The target is a bacterial anti-sigma factor antagonist: MFQEFSVVDNEVQVTLTGSIYVEEATAIRAKLIEYIDQGFRRFVITMQNVDYIDSSGLGVLVAVQKRAVQNGGGVAIKGIQGIVKELFELTRLNKVFEIL

The starting antibody Fv, numbered sequentially along each chain: VH: QVQLVQSGAEVKKPGSSVKVSCKASGGTGRLLEVSWVRQAPGQGLEWMGWIDTYSGRTNYAQKFQGRVIITADESSNTAYMELNSLKSEDTAVYYCAKAKLPLDEEELELIFFAGGIWGQGTMVTVSS VL: DIVLTQTPLSLPVSLGDQASISCRSSQSLVDEDGNTLLHWYLQKPGQSPKLLIYKASNRFSGVPDRFSGSGSGTDFTLKISRVEAEDLGVYFCSQNYEYTKLTFGAGTKLELK

Co-folded model of the target and the binder:
């Protein structure tokens, strides 16, 4: 599991690679909460190289979306494919997030 | 609407094994994450373990570690619970349970807990 | 491990009574997002459990408004404002604070006096 974070024009750019289970979700959450606590509210999460995400990982994305929206921003998801795209559609998360 | 349909009742001898199936049907039909819970006659609910049906990752209750094997066949949308070295105290109804997938944005929060949808239960009787 | 303690274990009532069932957790069930991961189920005789209340206070779809859940942290209550015959059975609290792991209270049997 690989994760990379950067900031461009007050937008947090996140790249996730590999599989996201509870251990990975915990680490991702901790980092994203740091940005939220610093006042960031716009997030783009690139997931084209994510092979799988479980309910703990999906829960982290929803939690960050709720916090970002509360602050007047939001989370966009980029590059979902394969089983990850199917999971977003099954859970209707494709209607919750902006999908790029 | 997703439904969980379990295999039929079984009568087993002590020392043997049982394998109970749980198949998702209706709606999209995907199981996703499934827990197994049992209930001895007149007793409460006892969590046995959990599986992510796609990855095959499992987590077992310590009481059952070493005796329970939870598996899944993603292609048939079916989960299985196998309990080995059966004893008379393993006589129980065995349930599979999963989170209910959301129907709309107000129900989105349902995705993150087990036990929104339960199978009908499978009676396993262990007797000599 | 997280332990849920339900009281009472048996609750005799008359139809139309108010009923109150307690569940106490050995640790806080509030996660870092403010979600309270405590749920209530009803199991009627011969049936599988049915979800009543999720996240302490949210009624599941189709659950009558005479059911209400309250509490936060470690102490939780399920209330039934006017018990009806269809409400009889065993009530369980459940938690999934560590999302892959569940525990259940011992149950509270709601029964006629």
């Amino acid at each position: 599991m690989f994760q990379e974070f950067s900031v461009v024009d007050n937008e947090v750019q996140v790249t996730l690679t590999g599989s996201i289970y509870v251990e990975e979700a915990t680490a991702i959450r901790a980092k994203l909460i740091e940005y939220i606590d610093q006042g960031f509210r716009r997030f783009v999460i690139t997931m084209q190289n994510v092979d799988y995400i479980d309910s703990s990982g999906l829960g982290v994305l929803v939690a960050v979306q709720k916090r970002a929206v509360q602050n007047g921003g939001g989370v966009a998801i980029k590059g979902i494919q394969g089983i990850v795209k199917e999971l977003f559609e099954l859970t209707r998360l494709n209607k919750v997030f902006e999908i790029l | 609407q997703v439904q969980l349909v379990q295999s039929g009742a079984e009568v087993k001898k002590p020392g043997s094994s049982v394998k109970v199936s749980c198949k998702a049907s209706g709606g999209t039909g995907r199981l996703l994450e499934v827990s197994w819970v049992r209930q001895a006659p007149g007793q409460g609910l006892e969590w046995m373990g959990w599986i992510d049906t796609y990855s095959g990752r499992t987590n077992y209750a310590q009481k059952f570690q070493g005796r329970v094997i939870i598996t899944a066949d993603e292609s048939s949308n079916t989960a299985y619970m196998e309990l080995n070295s059966l004893k008379s105290e393993d006589t129980a109804v065995y349930y599979c349970a999963k989170a209910k997938l959301p129907l709309d944005e107000e129900e989105l929060e349902l995705i993150f807990f087990a036990g929104g949808i339960w199978g009908q239960g499978t009676m396993v009787t262990v007797s000599s | 491990d997280i332990v849920l303690t339900q009281t009472p274990l048996s609750l005799p009532v008359s139809l139309g009574d108010q009923a109150s069932i307690s569940c106490r957790s050995s640790q806080s069930l509030v996660d870092e997002d403010g979600n309270t991961l405590l749920h209530w189920y009803l199991q009627k005789p011969g049936q599988s459990p049915k979800l009543l209340i999720y996240k302490a206070s949210n009624r599941f779809s189709g659950v009558p408004d005479r059911f209400s859940g309250s509490g936060s942290g470690t102490d939780f209550t399920l209330k039934i404002s006017r018990v009806e015959a269809e409400d009889l059975g065993v009530y369980f609290c459940s938690q999934n604070y560590e999302y892959t792991k569940l525990t259940f209270g011992a149950g509270t049997k709601l029964e006629l006096k």

All structures and outcomes here reflect how a computational model sees the interface, and none has been measured.

The first design makes the replacements VH D52K + VL E32I, and predicted binding is reduced relative to the start. In the starting Fv, VH D52 in CDR-H2 hydrogen bonds to target Y52, and VL E32 in CDR-L1 forms a salt bridge with target R29. Isoleucine cannot keep that bridge, and lysine may be too long for the aspartate's place. The variant has no reliable predicted pose, so neither explanation can be checked.

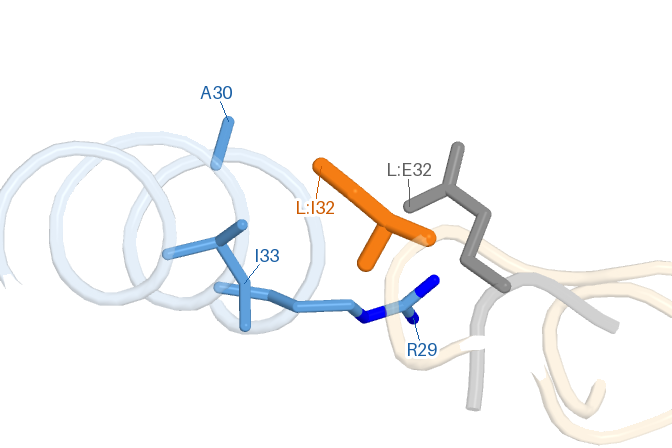
VL E32I beside target R29, A30 and I33, with the old side chain gray, the new one orange and target residues blue, as in all close-ups. Here and below, any dashes link polar atoms that lie close in one sampled model; the text goes by what most predictions agree on, which may be fewer bonds.

With VH T28E + VH L103F, predicted binding is essentially unchanged. VH T28 rests against target L90, which the glutamate only grazes. In CDR-H3, VH L103 has a backbone hydrogen bond to target R92, whereas the phenylalanine lies against target V96. The new hydrophobic contact may offset the losses, or neither position may matter much here. The starting Fv remains the best design so far.

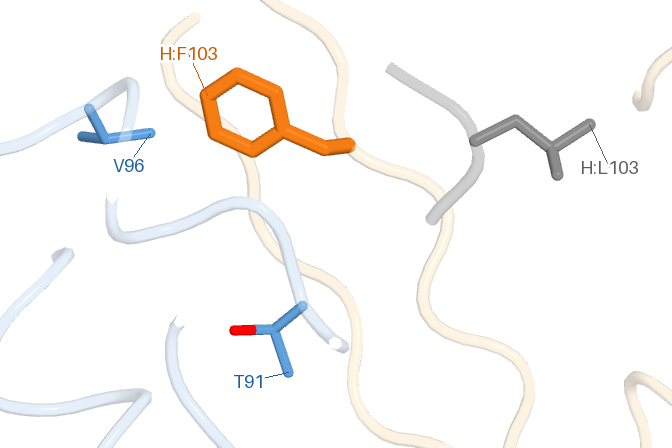
VH L103F with target T91 and V96, the old binder superimposed on the new pose.

Next comes VH E33R + VH Y54E, which greatly reduces predicted binding. VH E33 hydrogen bonds to both the side chain and the backbone of target S55, and the ring of VH Y54 lies against target Y52 and I83. The variant cannot be placed on the target with confidence. Reversing the charge of a hydrogen bond acceptor and putting a carboxylate against a hydrophobic patch could each do harm.

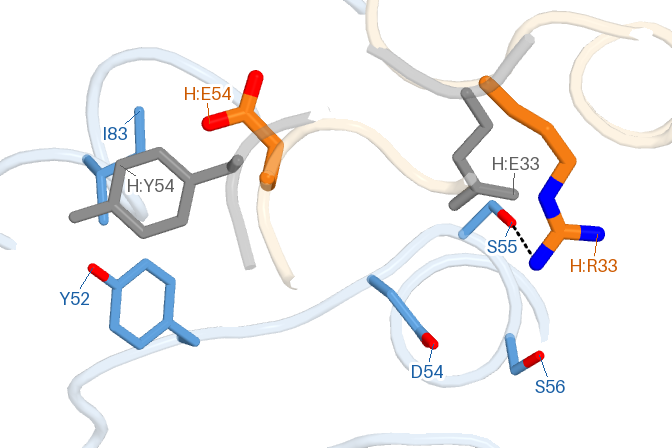
VH E33R + VH Y54E among target Y52, D54, S55, S56 and I83.

For VH S55D + VH F112P, predicted binding is reduced. Beforehand, VH S55 touches target Y21, and VH F112 covers target S55, L58, G59 and V62 along a helix. The new pose is too uncertain to read contacts from. Proline removes the aromatic surface and constrains the CDR-H3 backbone, a plausible cause, although a new charge beside target Y21 may also contribute.

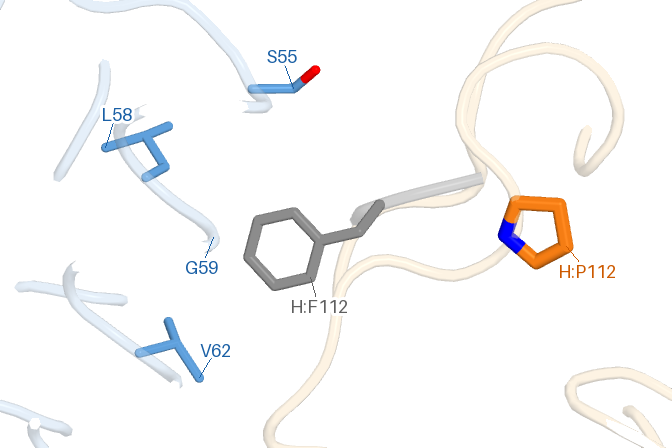
VH F112P with target S55, L58, G59 and V62, the variant superimposed on the earlier design's pose.

The pair VH D52N + VL D33L improves predicted binding. VH N52 keeps the hydrogen bond and packing with target Y52 while removing a negative charge close to target D54. VL L33 gives up the aspartate's salt bridge to target R29 and instead nestles against target R29, I33 and A63. Elsewhere, VH I111 reaches target L93 and VL E32 reaches target I33. Less repulsion and more packing are both reasonable explanations, and both replacements enter the best design so far.

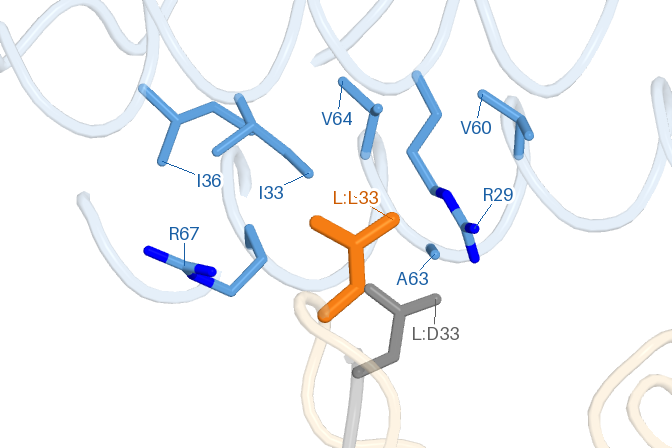
VL D33L with target R29, I33, I36, V60, A63, V64 and R67.

On that background, VH Y54G + VH P102L reduces predicted binding. Glycine leaves only a trace of the tyrosine's contact with target Y52 and none with target I83. VH P102 had touched target T91 and made a backbone hydrogen bond to target R92, but the leucine finds no lasting partner. The pose shifts, bringing VH L103 against target R92 and V96 and taking VH I111 off target T91. The missing ring is a likely cost, though this design does not isolate it.

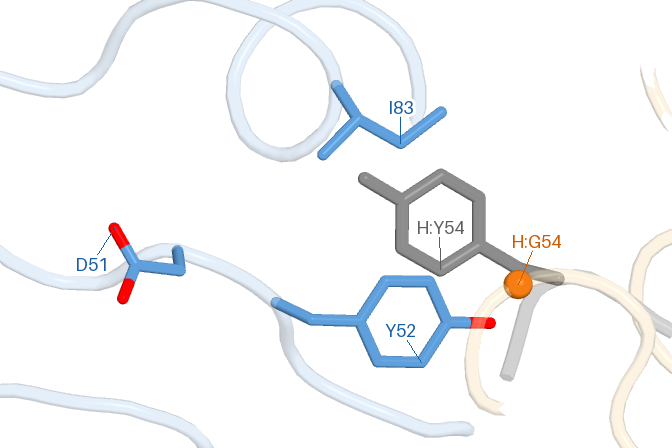
VH Y54G beside target D51, Y52 and I83.

VH L103Q alone leaves predicted binding about the same and is not kept. The backbone hydrogen bond from this position to target R92 gives way to a glancing contact, and VH E33 sits less closely against target S55. In this pose the leucine side chain seems to contribute little, which fits the earlier tolerance of phenylalanine there.

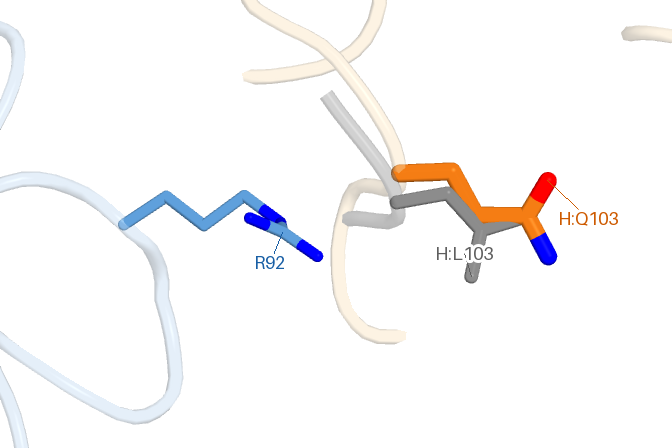
VH L103Q next to target R92.

When VH P102I is made on its own, predicted binding is improved. Like leucine before it, isoleucine loses the proline's contacts with target T91 and R92 and makes no stable ones itself. The pose again shifts: VH L101 now meets target T91, VH L103 trades its backbone hydrogen bond for packing against target R92 and L93, and VH E33 is no longer near the like charge of target D54. The benefit therefore appears indirect, perhaps because removing proline lets the loop settle differently. Any similar benefit from VH P102L may have been masked by VH Y54G. VH I102 is carried forward.

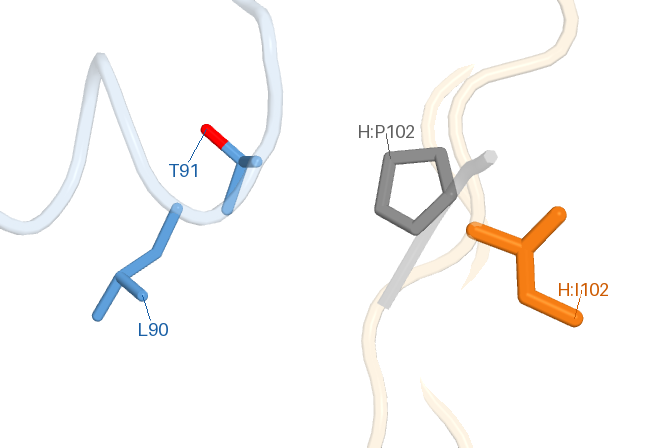
VH P102I near target L90 and T91.

VL L33E revisits CDR-L1 and improves predicted binding. In the current pose the leucine touches only target A63. Glutamate retains that contact and adds salt bridges to target R29 and R67. The original aspartate bridged only to target R29, so the longer side chain may help reach both arginines, although the two acids are not compared in the same pose. This becomes the best design so far.

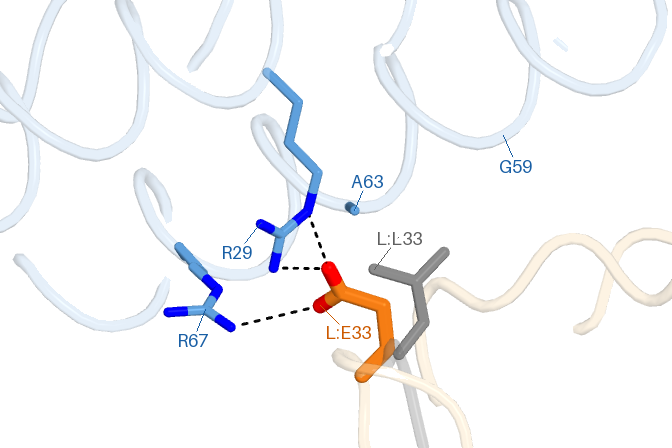
VL L33E with target R29, G59, A63 and R67.

At the neighboring position, VL E32Q leaves predicted binding effectively unchanged. The glutamate lies against target R29, and glutamine does the same while adding a hydrogen bond to it. A neutral polar side chain seems sufficient, possibly because VL E33 already pairs with that arginine. VL E32 stays.

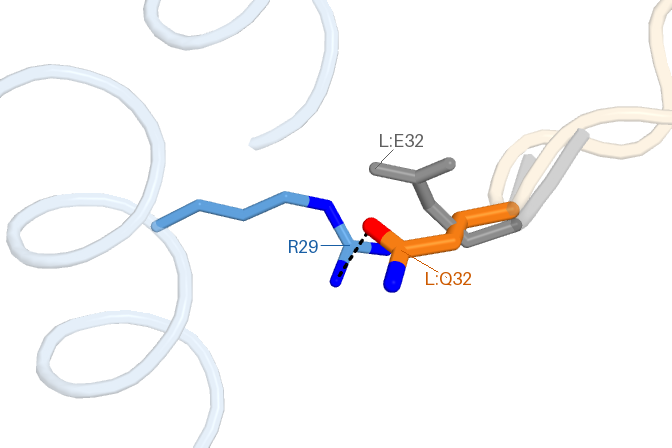
VL E32Q beside target R29.

With VH Y54I + VH L110F, predicted binding is reduced. VH I54 still touches target Y52 but loses the tyrosine's contact with target I83. VH L110 by now sits against target L58 and V62, and phenylalanine extends that footprint to target G59, T91 and L93, while VH L103 gains target V62. The wider contact does not yield a better design. Either the loss at VH 54 outweighs it, or the larger ring at VH 110 fits less well than its contacts suggest.

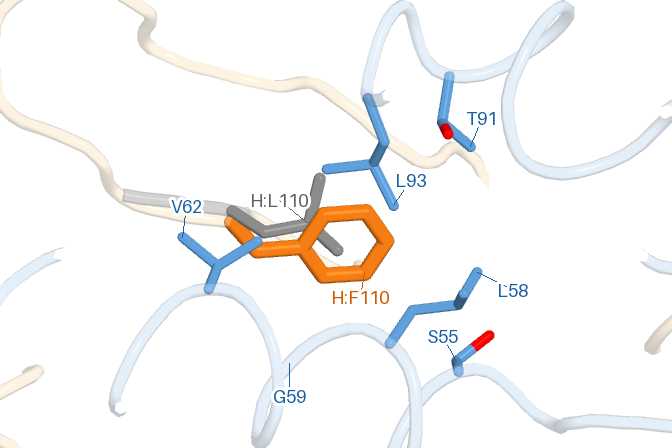
VH L110F among target S55, L58, G59, V62, T91 and L93.

The adjacent replacements VH F112L + VH F113V improve predicted binding. VH F112, which began across the target helix, now touches only target S55, and leucine preserves that contact. Neither residue at VH 113 engages the target consistently. The visible gain is in CDR-L3, where VL Y99 forms a hydrogen bond to target D54. Smaller side chains may let the loops settle without the backbone constraint of the earlier VH F112P, but the local contacts do not explain the result. Both replacements are kept.

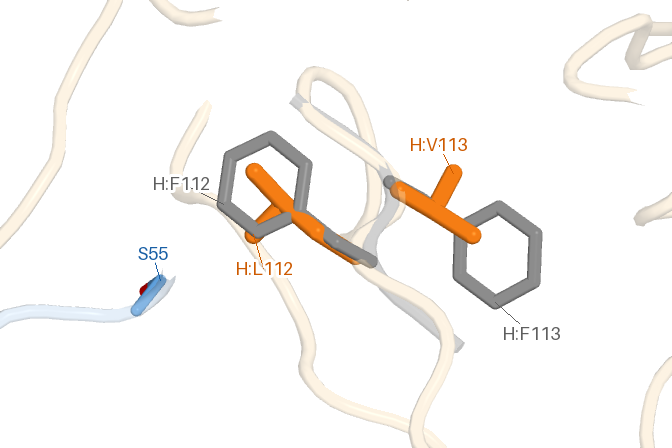
VH F112L + VH F113V with target S55.

After VH E33H, predicted binding is sharply reduced. The glutamate hydrogen bonds to the backbone and side chain of target S55, whereas histidine hardly reaches that residue. Packing is also lost between VH R30 and target E86 and between VH E105 and target V96, and a new hydrogen bond from VL Y99 to target S55 does not compensate. This single replacement suggests that the carboxylate is an anchor, consistent with the large loss in the design containing VH E33R.

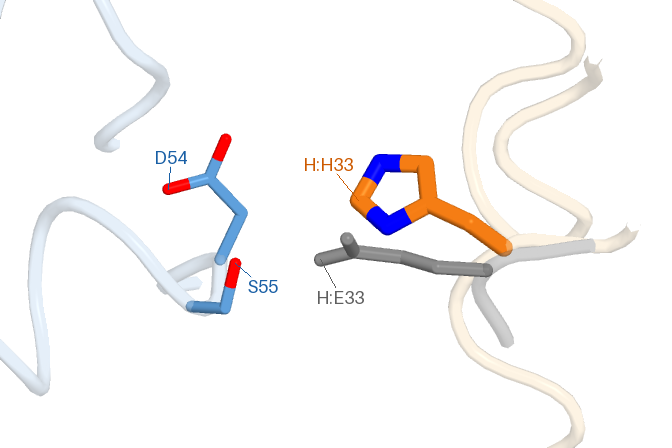
VH E33H beside target D54 and S55.

The charge reversal VH R57E reduces predicted binding. Arginine lies along target Y21 and forms a salt bridge with target E23. Glutamate holds neither contact and is probably repelled by target E23. VH N52 also loses its packing against target Y52, and VH E105 leaves target V96, although VL Y99 again picks up target S55. The best design so far retains VH R57.

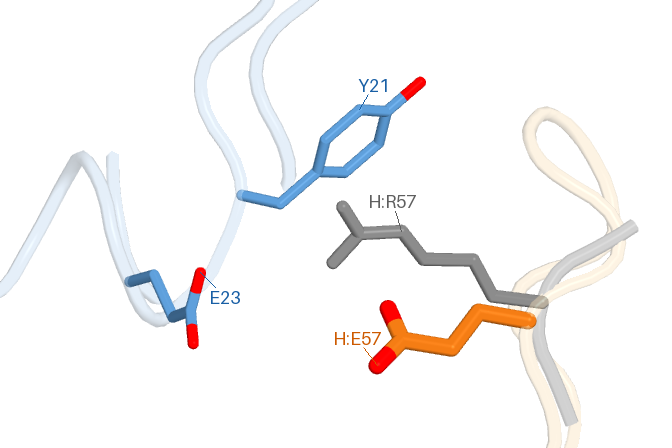
VH R57E with target Y21 and E23.

Made together, VH N52L + VH R57E greatly reduce predicted binding. Neither new side chain keeps a stable contact, so their links to target Y21, E23 and Y52 disappear. The losses extend to the hydrogen bond from VH E33 to the target S55 backbone and the salt bridge from VL E33 to target R67. Since the drop exceeds that for VH R57E alone, the small polar side chain at VH 52 probably matters in its own right.

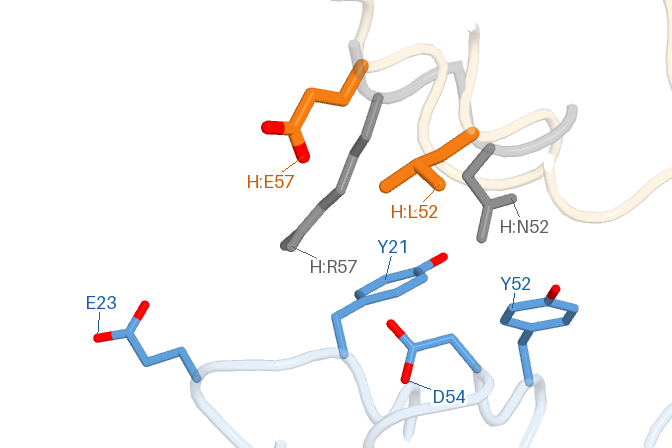
VH N52L + VH R57E among target Y21, E23, Y52 and D54.

For VH L112H, predicted binding is about unchanged. Histidine touches target S55 as leucine does and adds a hydrogen bond to it. VL Y99 also bonds to that serine, while VH E105 loses contact with target V96. The new hydrogen bonds may only repay the lost packing and the cost of taking polar groups out of water. VH L112 is retained.

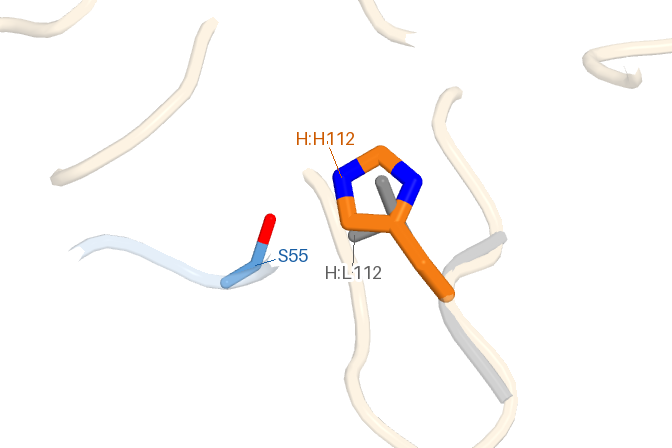
VH L112H next to target S55.

The best design overall carries VH D52N + VH P102I + VH F112L + VH F113V + VL D33E, the last reached by way of leucine. Its predicted binding is greatly improved over the start, and its interface is modelled with confidence.

Its sequence: VH: QVQLVQSGAEVKKPGSSVKVSCKASGGTGRLLEVSWVRQAPGQGLEWMGWINTYSGRTNYAQKFQGRVIITADESSNTAYMELNSLKSEDTAVYYCAKAKLILDEEELELILVAGGIWGQGTMVTVSS VL: DIVLTQTPLSLPVSLGDQASISCRSSQSLVDEEGNTLLHWYLQKPGQSPKLLIYKASNRFSGVPDRFSGSGSGTDFTLKISRVEAEDLGVYFCSQNYEYTKLTFGAGTKLELK

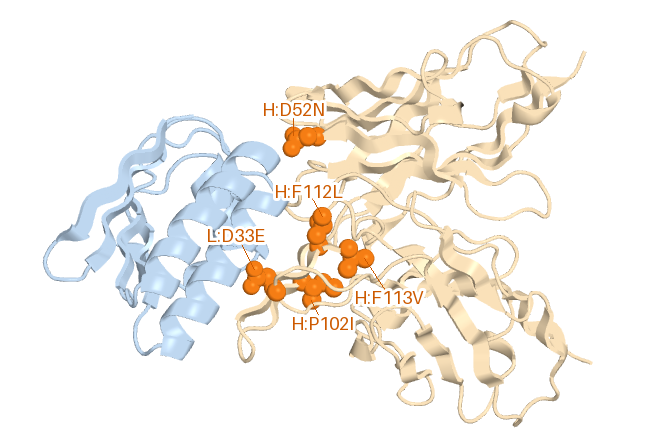
The whole final complex, with the target pale blue, the binder pale orange and side chains that differ from the start as orange spheres.

Against this target, the predictions favor a glutamate at VH 33 to hydrogen bond with target S55. In CDR-H2 they favor a small, neutral hydrogen bonding residue at VH 52 for target Y52, an aromatic ring at VH 54 spanning target Y52 and I83, and arginine at VH 57 for target Y21 and E23. The case for the ring rests on paired replacements only. Glutamate suits VL 33, between target R29 and R67, while VL 32 accepts glutamate or glutamine. The modelled salt bridges from VH R30 to target E86 and from VH E109 to target K66 extend this charge matching but are untested.

In CDR-H3, the favored pose lays leucines at VH 101, 103, 108 and 110 over the largely hydrophobic surface of target L58, V62, T91, L93 and V96. Isoleucine is preferred to proline at VH 102, and either leucine or histidine serves at VH 112 alongside VH V113. The predictions argue against replacing VH E33 or facing target E23 with an acid. Less certainly, they also disfavor lysine or leucine at VH 52, loss of the VH 54 ring and proline at VH 112.